The binder covered a mixed patch of the target: a helix face rich in leucine, the edge of a neighbouring strand, and a rim of charged residues, mostly basic. The target was a ribbon-helix-helix protein of the CopG family from Lentisphaerota, possibly shown as a single domain.

Target sequence: MSGSNLVRLSFSIEEELNDKFETLIREQGYENRSEYIRDMIRKQLTRRHCAAGGDVIGTISFLYDPEKPGLLLKLLKLRNGSPAQVLGDSRALLPRDGICSEMLMIRGKGSDIRALAESIRKQTGVLQTEFVITSPGE

Starting binder sequence: MKKLSDEELAEDLAKFYKFLSKLLSDEEAVVIMNFSNDKISISIIYTKDEKKSEKLFEEIKKLAKNLKAKVKVRLSKNKNGYYVIEITKYR

Structure prediction before any mutation:
Amino acid sequence: MSGSNLVRLSFSIEEELNDKFETLIREQGYENRSEYIRDMIRKQLTRRHCAAGGDVIGTISFLYDPEKPGLLLKLLKLRNGSPAQVLGDSRALLPRDGICSEMLMIRGKGSDIRALAESIRKQTGVLQTEFVITSPGE
Amino acid sequence: MKKLSDEELAEDLAKFYKFLSKLLSDEEAVVIMNFSNDKISISIIYTKDEKKSEKLFEEIKKLAKNLKAKVKVRLSKNKNGYYVIEITKYR
């Protein structure tokens, strides 16, 4: 099987949204959907790299097994060792499911917030991790 | 005034998780835990059954009395008829 340089993707979107998407492609001078999508991805990667010099605000949300030996301590050490500042947190334990949902509100460089989220994601016993960066402005 | 170390906080959390998971394993309870610099707040949104709720409340009060730390335990009923046990531990 060849094709190791390209990845084929499929997804579903609403017809009306797709019509608008094709209009944008033509208006902006792109040759095809793949070219547009690749450029959108590159622009987002550049924006992430060139994030504003000041701090941003974000959240990290994760699901984990709170009875995994040592996990709670590891999670606390990760957040306390981060250069990003945890402004607040909340935890919801679902005893029947044996799962804890935790949310951290964080201020810091976007790269530091992403790094903390990735460190949490890698821990054994963490089932899912997501993060959102929300800047108060340009 | 003495701030909890990461090890002390992790140990406290693990004890609460283990206790609550055993006690509530068959229940559709939700336990909200919030941490701040000065206190740990826990809210157990439990059941509409007054007798079960009072039994759990008394059990938690017994455990709080065995701790010499400043712990407050309250029982209330929310607008939806669920009994809520609120635990506050001051650091």
């Amino acid at each position: 099987m060849s094709g190791s340089n390209l990845v084929r993707l499929s997804f579903s979107i609403e017809e009306e949204l797709n019509d608008k998407f094709e209009t944008l492609i033509r208006e902006q001078g792109y040759e095809n959907r793949s070219e547009y999508i690749r450029d959108m991805i590159r622009k987002q990667l550049t924006r992430r790299h060139c994030a504003a010099g000041g701090d941003v605000i974000g959240t990290i949300s994760f699901l984990y097994d709170p009875e995994k030996p040592g996990l709670l301590l590891k999670l606390l050490k990760l957040r306390n060792g981060s250069p990003a500042q945890v402004l607040g947190d909340s935890r919801a334990l679902l005893p029947r499911d044996g799962i804890c949902s935790e949310m951290l509100m964080i201020r810091g460089k976007g790269s530091d917030i992403r790094a903390l989220a990735e460190s949490i994601r890698k821990q054994t016993g963490v089932l899912q991790t997501e993060f959102v960066i929300t800047s108060p402005g340009e | 005034m003495k701030k909890l170390s990461d090890e002390e906080l992790a140990e406290d959390l693990a004890k609460f998780y283990k206790f609550l998971s055993k006690l509530l394993s068959d229940e559709e309870a939700v336990v909200i835990m919030n941490f701040s610099n000065d206190k740990i707040s826990i809210s157990i949104i439990y059941t509409k059954d007054e007798k079960k709720s009072e039994k759990l409340f008394e059990e938690i009060k017994k455990l709080a009395k065995n701790l010499k730390a400043k712990v407050k335990v309250r029982l209330s009923k929310n607008k939806n008829g669920y009994y809520v046990i609120e635990i506050t531990k001051y650091r």

In the starting model, the binder's first helix lay against target Leu72, Leu73 and Leu76, with binder Asp6 and Glu7 reaching target Asn80 and Lys77. The binder's first strand ran beside target residues 89 to 93, its Val31 and Met33 pairing backbone to backbone with target Leu93 and Arg91. Every gain, loss or null result below, like the structures themselves, was a computed estimate and not a measurement.

## Trial 1: Ser21 to Ile, Ser25 to Lys, Ile32 to Leu, Phe35 to Glu

In this binder, Ser21 to Ile, Ser25 to Lys, Ile32 to Leu and Phe35 to Glu together were predicted to boost binding by a large margin, and the edited design became the baseline. On the first strand, Phe35 had packed on target Arg91. Glu35 formed salt bridges with target Arg79 and Arg91 and kept a backbone hydrogen bond with Asp89, despite sitting near that residue's like charge. On the first helix, Ile21 traded Ser21's hydrogen bond to target Glu67 for packing on Glu67, Leu93 and Gly98. Lys25 still made only slight contact with the target, and Leu32 stayed on Ala92. An acidic residue between two arginines probably helped, though the four edits were not separated.

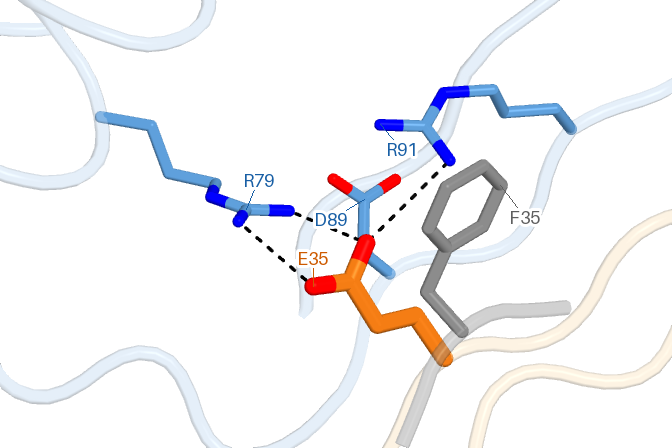
Phe35 to Glu, with the old side chain in gray, the new one in orange and target residues Arg79, Asp89 and Arg91 in blue. These views use one predicted model apiece and draw its polar contacts as dashes; the discussion ignores those that don't recur across predictions.

## Trial 2: Met1 to Ser, Tyr17 to Met

Applied to this binder, Met1 to Ser with Tyr17 to Met was predicted to be beneficial for binding the target, a plain gain that moved the baseline forward. Residue 1 had no steady contact before or after. On the first helix, Met17 kept the packing of Tyr17 on target Pro66, Leu72, Leu93 and Cys100. A flexible nonpolar side chain probably suited that largely nonpolar pocket, but the contacts alone did not show why it did better than Tyr.

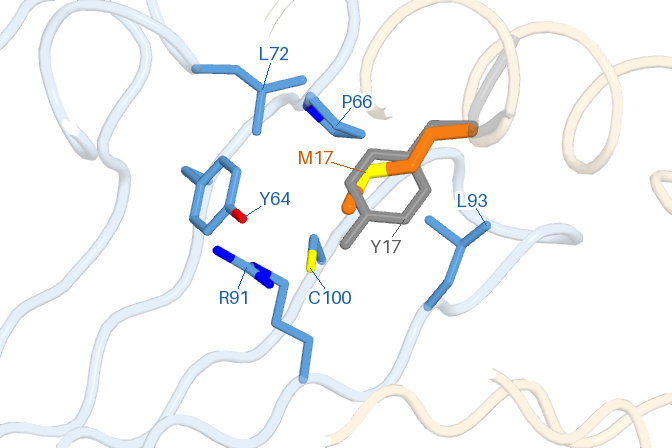
Tyr17 to Met, with target residues Tyr64, Pro66, Leu72, Arg91, Leu93 and Cys100.

## Trial 3: Leu13 to His, Ala29 to Ser, Glu35 to Gln, Arg91 to Lys

Scored Leu13 to His, Ala29 to Ser, Glu35 to Gln and binder Arg91 to Lys. Verdict: a large predicted loss, with the baseline unchanged. The model did not place this variant reliably, so its new contacts could not be read. In the baseline, Glu35 bridged target Arg79 and Arg91; Gln has no charge to offer them, which may have contributed. The other three residues had been at the fringe of the interface.

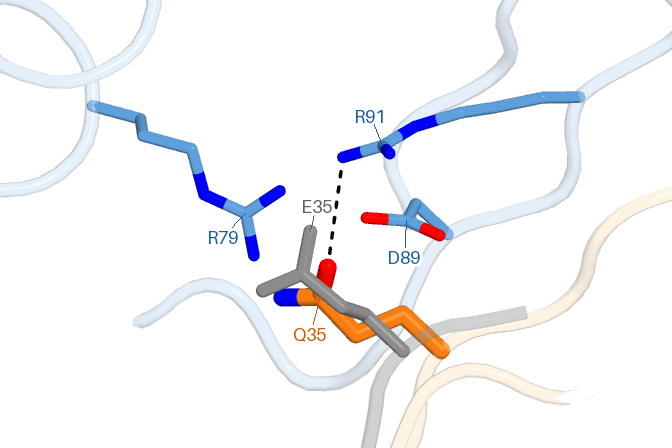
Glu35 to Gln, with target residues Arg79, Asp89 and Arg91.

## Trial 4: Leu9 to Met, Leu13 to Glu, Ala14 to Lys, Lys18 to Arg

When Leu9 to Met, Leu13 to Glu, Ala14 to Lys and Lys18 to Arg were put into the binder, predicted affinity for the target fell far, and the baseline stood. All four lay on the first helix. Glu13 gained a salt bridge with target Arg91 and Arg18 one with Glu67, but Met9 touched target Leu76 only lightly where Leu9 had packed, and binder Glu35 lost its bridge to Arg79. The new charge pairs probably did not repay what was given up elsewhere.

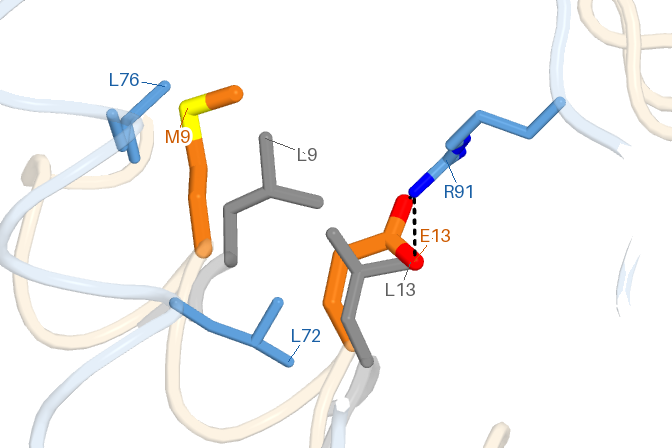
Leu9 to Met and Leu13 to Glu, with target residues Leu72, Leu76 and Arg91.

## Trial 5: Leu9 to Tyr, Leu20 to Phe, Glu54 to Lys, Ile85 to Val

In this binder, Leu9 to Tyr, Leu20 to Phe, Glu54 to Lys and Ile85 to Val were predicted to reduce binding, a plain loss that left the baseline in place. On the first helix, Tyr9 still packed on target Leu76 and Phe20 on Leu93. Residues 54 and 85 had no steady target contact in either version. Small contact gains and losses appeared elsewhere, and together they did not explain the result.

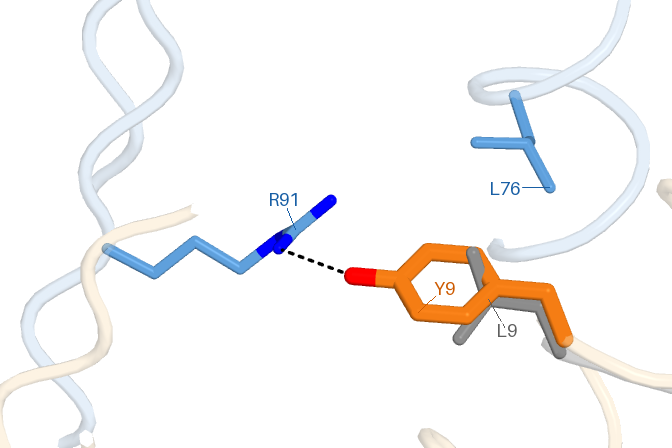
Leu9 to Tyr, with target residues Leu76 and Arg91.

## Trial 6: Leu9 to Tyr, Ile21 to Lys

Applied to this binder, Leu9 to Tyr with Ile21 to Lys was predicted to be strongly detrimental to binding the target; the baseline was kept. Tyr9 again packed on target Leu76. Lys21 formed a salt bridge with target Glu67 and touched Pro95 and Gly98, but the packing of Ile21 on Leu93 was gone. One charge pair probably did not make up for the lost nonpolar contact, although Tyr9 may have shared in the loss.

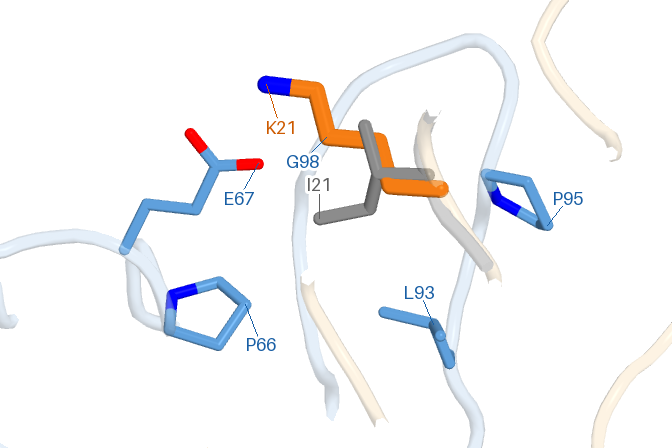
Ile21 to Lys, with target residues Pro66, Glu67, Leu93, Pro95 and Gly98.

## Trial 7: Met17 to Lys, Lys25 to Ser, Val71 to Ile, Glu86 to Asp

Scored Met17 to Lys, Lys25 to Ser, Val71 to Ile and Glu86 to Asp. Verdict: a large predicted loss, so the baseline did not move. No trustworthy placement came out, leaving only the earlier contacts to reason from. Met17 had packed on target Pro66, Leu72, Leu93 and Cys100, and a charged Lys was probably a poor fit there. Residue 25 had touched the target lightly; 71 and 86 had not touched it steadily.

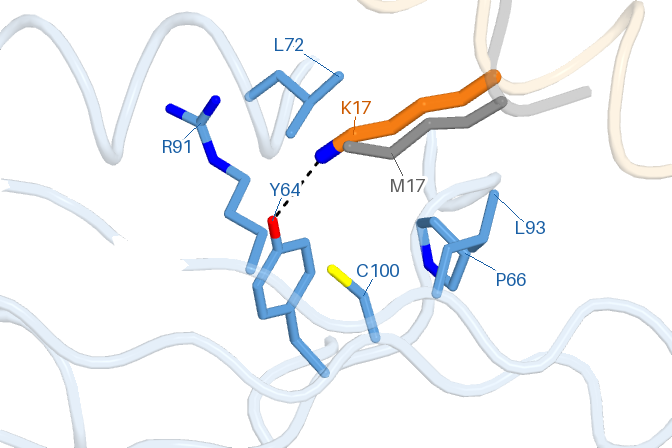
Met17 to Lys, with target residues Tyr64, Pro66, Leu72, Arg91, Leu93 and Cys100.

## Trial 8: Leu9 to Met, Leu20 to Glu, Leu24 to Phe, Met33 to Lys

When Leu9 to Met, Leu20 to Glu, Leu24 to Phe and Met33 to Lys went into the binder, predicted affinity for the target fell sharply, and the baseline remained. The new pose was again unreliable. Before the edits, Leu9, Leu20 and Leu24 on the first helix had packed on target Leu76, Leu93 and Pro95, and Met33 on the strand had packed on Arg91. Placing a positive Lys beside that Arg probably invited repulsion, but four edits came together.

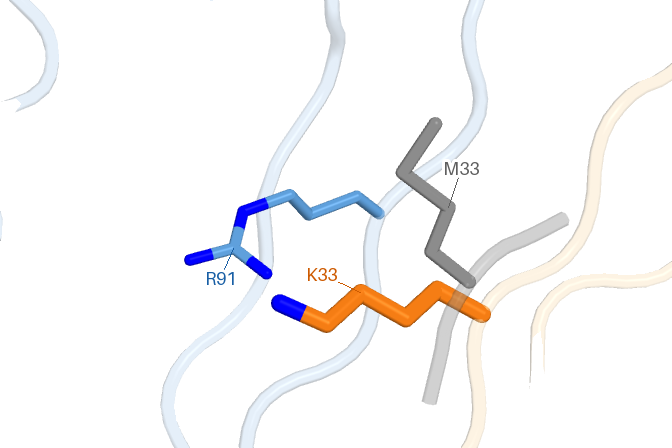
Met33 to Lys, the variant laid onto the earlier design's pose, with target residue Arg91.

## Trial 9: Asp6 to Asn, Glu35 to Arg

In this binder, Asp6 to Asn and Glu35 to Arg were predicted to reduce binding by a large margin; the baseline was retained. Asn6 kept a hydrogen bond to target Asn80, now through its backbone, but lost its packing on Lys77. Arg35 kept the backbone pairing with Asp89, but the salt bridges to Arg79 and Arg91 disappeared. The whole pose shifted, and several helix contacts with it. Like charge between Arg35 and target Arg79 was a probable contributor.

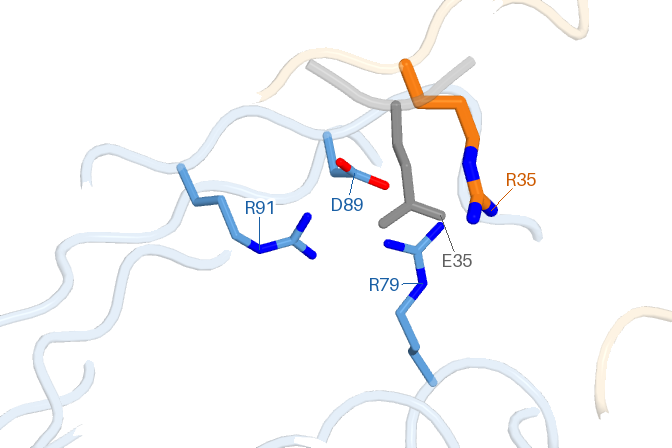
Glu35 to Arg, with target residues Arg79, Asp89 and Arg91.

## Trial 10: Leu23 to Ala, Ala29 to Val

Applied to this binder, Leu23 to Ala with Ala29 to Val was predicted to be beneficial for binding the target, a plain gain, and the edited design became the baseline. Residue 23, on the first helix, had no steady target contact either way. In the loop before the strand, Val29 lightly touched target Leu93, Leu94 and Pro95, where Ala29 had reached only Pro95. Neighbouring Val30 now packed on Ala92 and Leu94, and Glu28 on Arg96. A larger nonpolar side chain probably suited these neighbours, though the two edits were not tested apart.

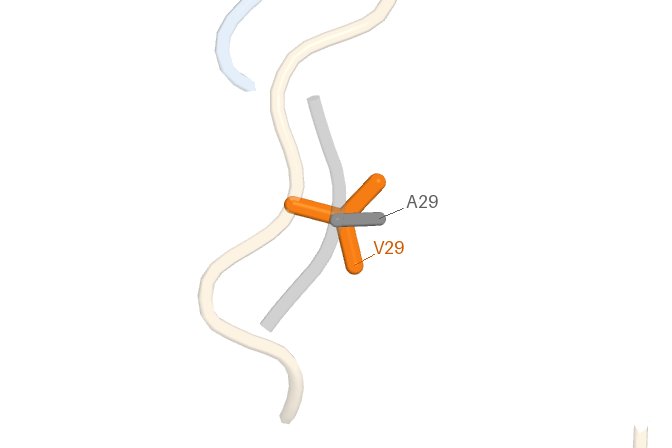
Ala29 to Val, with no target residue close enough to be drawn.

## Trial 11: Glu28 to Gly, Lys68 to Pro

Scored Glu28 to Gly and Lys68 to Pro. Verdict: a large predicted loss, with the baseline unchanged. Glu28, in the loop before the strand, had packed on target Arg96 and formed a salt bridge with it. Gly28 has no side chain to do either, a likely part of the loss. Residue 68 had no steady target contact, so any effect of Pro there would have been indirect.

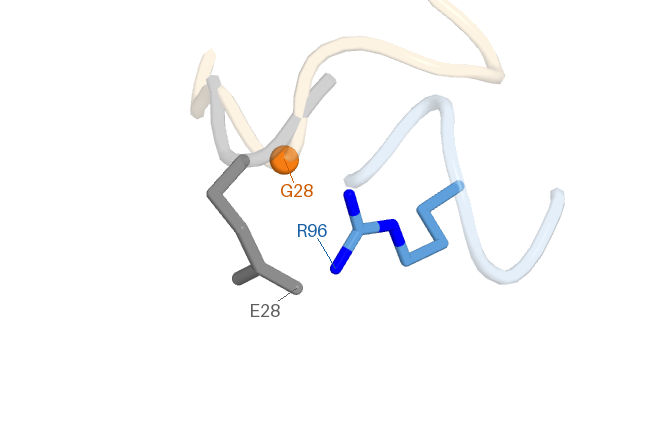
Glu28 to Gly, with target residue Arg96.

## Trial 12: Glu59 to Lys, Lys68 to Pro

When Glu59 to Lys and Lys68 to Pro were put into the binder, predicted affinity for the target fell far, and the baseline held its place. Neither residue contacted the target steadily, before or after. Even so, Val30 lost its packing on target Ala92, Val31 on Leu93 and Met33 on Arg91, while Val29 and Val31 gained contact with Pro95. The contacts did not show how such distant edits caused this. Pro68 had now appeared in two large losses, each time with a partner.

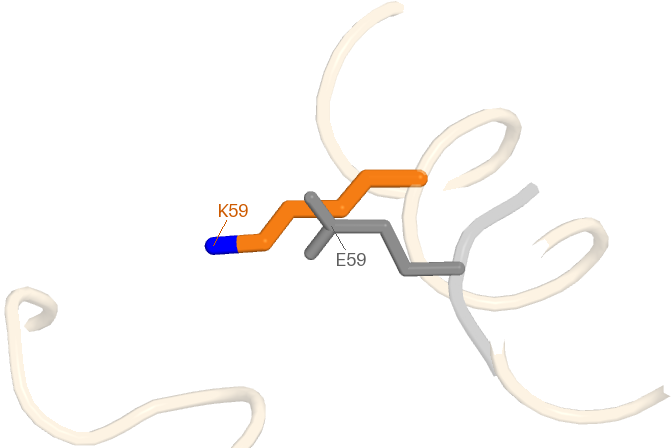
Glu59 to Lys, the old binder laid onto the new pose, with no target residue close enough to be drawn.

## Trial 13: Lys51 to Glu, Arg74 to Lys

In this binder, Lys51 to Glu and Arg74 to Lys were predicted to leave binding about the same, and the baseline was not replaced. Residue 51 sat on the second helix and residue 74 on the third strand, neither in steady contact with the target. Their distance from the interface probably accounted for the result.

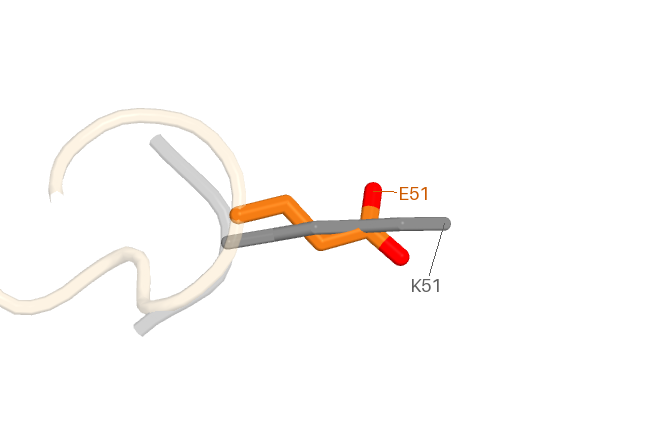
Lys51 to Glu, with no target residue close enough to be drawn.

## Trial 14: Ala10 to Arg, Met33 to Arg

Applied to this binder, Ala10 to Arg with Met33 to Arg was predicted to be strongly detrimental to binding the target; the baseline stayed. The variant had no dependable pose. Ala10 had packed on target Leu72 and Leu73, and Met33 on Arg91. Arg33 would have set like charges together, a probable cost, while Arg10 brought bulk and charge to a leucine surface.

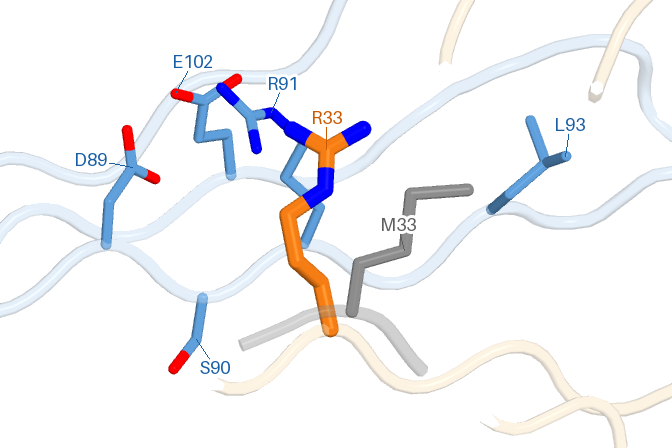
Met33 to Arg, the variant laid onto the earlier design's pose, with target residues Asp89, Ser90, Arg91, Leu93 and Glu102.

## Trial 15: Asp6 to Glu, Val29 to Tyr

Scored Asp6 to Glu and Val29 to Tyr. Verdict: a large predicted loss, and the baseline stood. On the first helix, Glu6 kept the hydrogen bond to target Asn80 and added a salt bridge with Lys77 and packing on Leu76. Tyr29 made the same light contacts as Val29. Nothing in these contacts explained the fall.

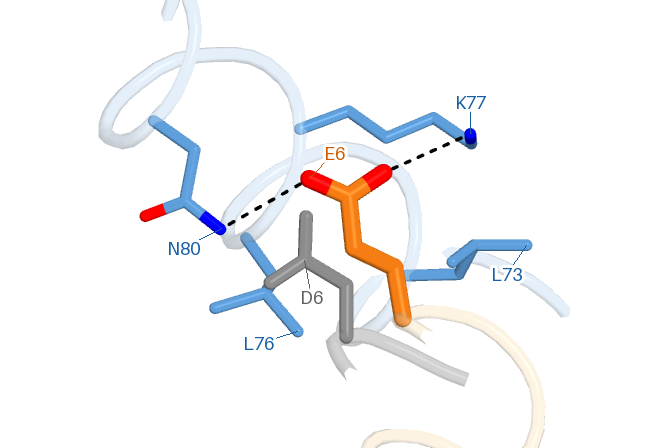
Asp6 to Glu, with target residues Leu73, Leu76, Lys77 and Asn80.

## Trial 16: Leu20 to Trp, Val29 to Ile

When Leu20 to Trp and Val29 to Ile were put into the binder, predicted affinity for the target fell far, and the baseline was kept. Trp20 still packed on target Leu93, and Ile29 still lightly touched Leu93, Leu94 and Pro95. The contacts looked preserved, so they left the loss unexplained.

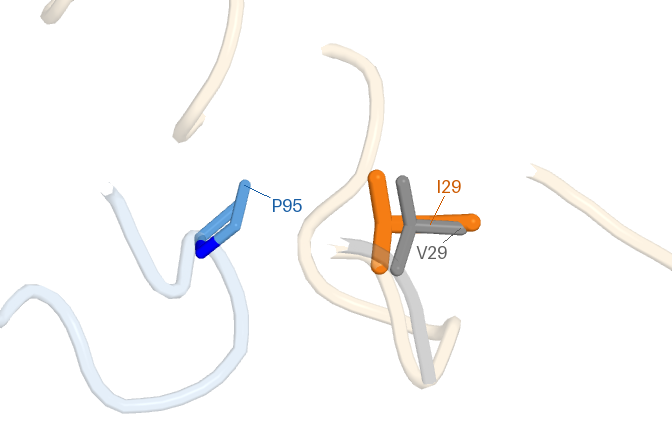
Val29 to Ile, with target residue Pro95.

## Where the baseline ended

The best design overall was the one from trial 10, predicted to bind far better than the starting binder.

Final binder sequence: SKKLSDEELAEDLAKFMKFLIKALKDEEVVVLMNESNDKISISIIYTKDEKKSEKLFEEIKKLAKNLKAKVKVRLSKNKNGYYVIEITKYR

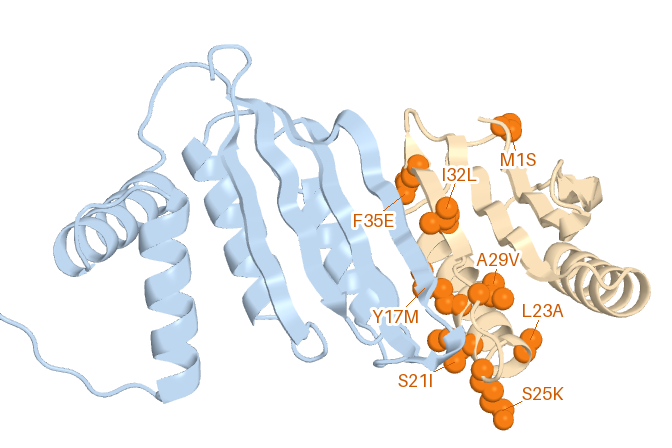
The whole final complex, target in pale blue and binder in pale orange, with side chains that differ from the start shown as orange spheres.

## What this target wants from a binder

The predictions favored a nonpolar first helix against the target's leucines. Leu9, Ala10, Met17, Leu20, Ile21 and Leu24 carried that face. Lys at 17 or 21, Glu at 20 and Arg at 10 all fell in losing groups. Extra size was no safe substitute: Phe and Trp at 20, and Tyr at 9, also appeared only in losses, never alone.

At the basic rim, the predictions favored acidic side chains: Glu35 near target Arg79 and Arg91, Glu28 at Arg96, and Glu7 at Lys77. Gln and Arg at 35, and Gly at 28, came with large losses. Asp6 served best at Asn80, though Asn and Glu there were each tested with a partner.

On the strand, Met33 paired with target Arg91, and Lys or Arg in its place is best avoided. Val29 came in with a gain, while Ser, Tyr and Ile at that position accompanied losses. Away from the interface, residues 51 and 74 tolerated change, but Pro68 remained suspect. Most edits were tested in groups, so these preferences are leads to test singly.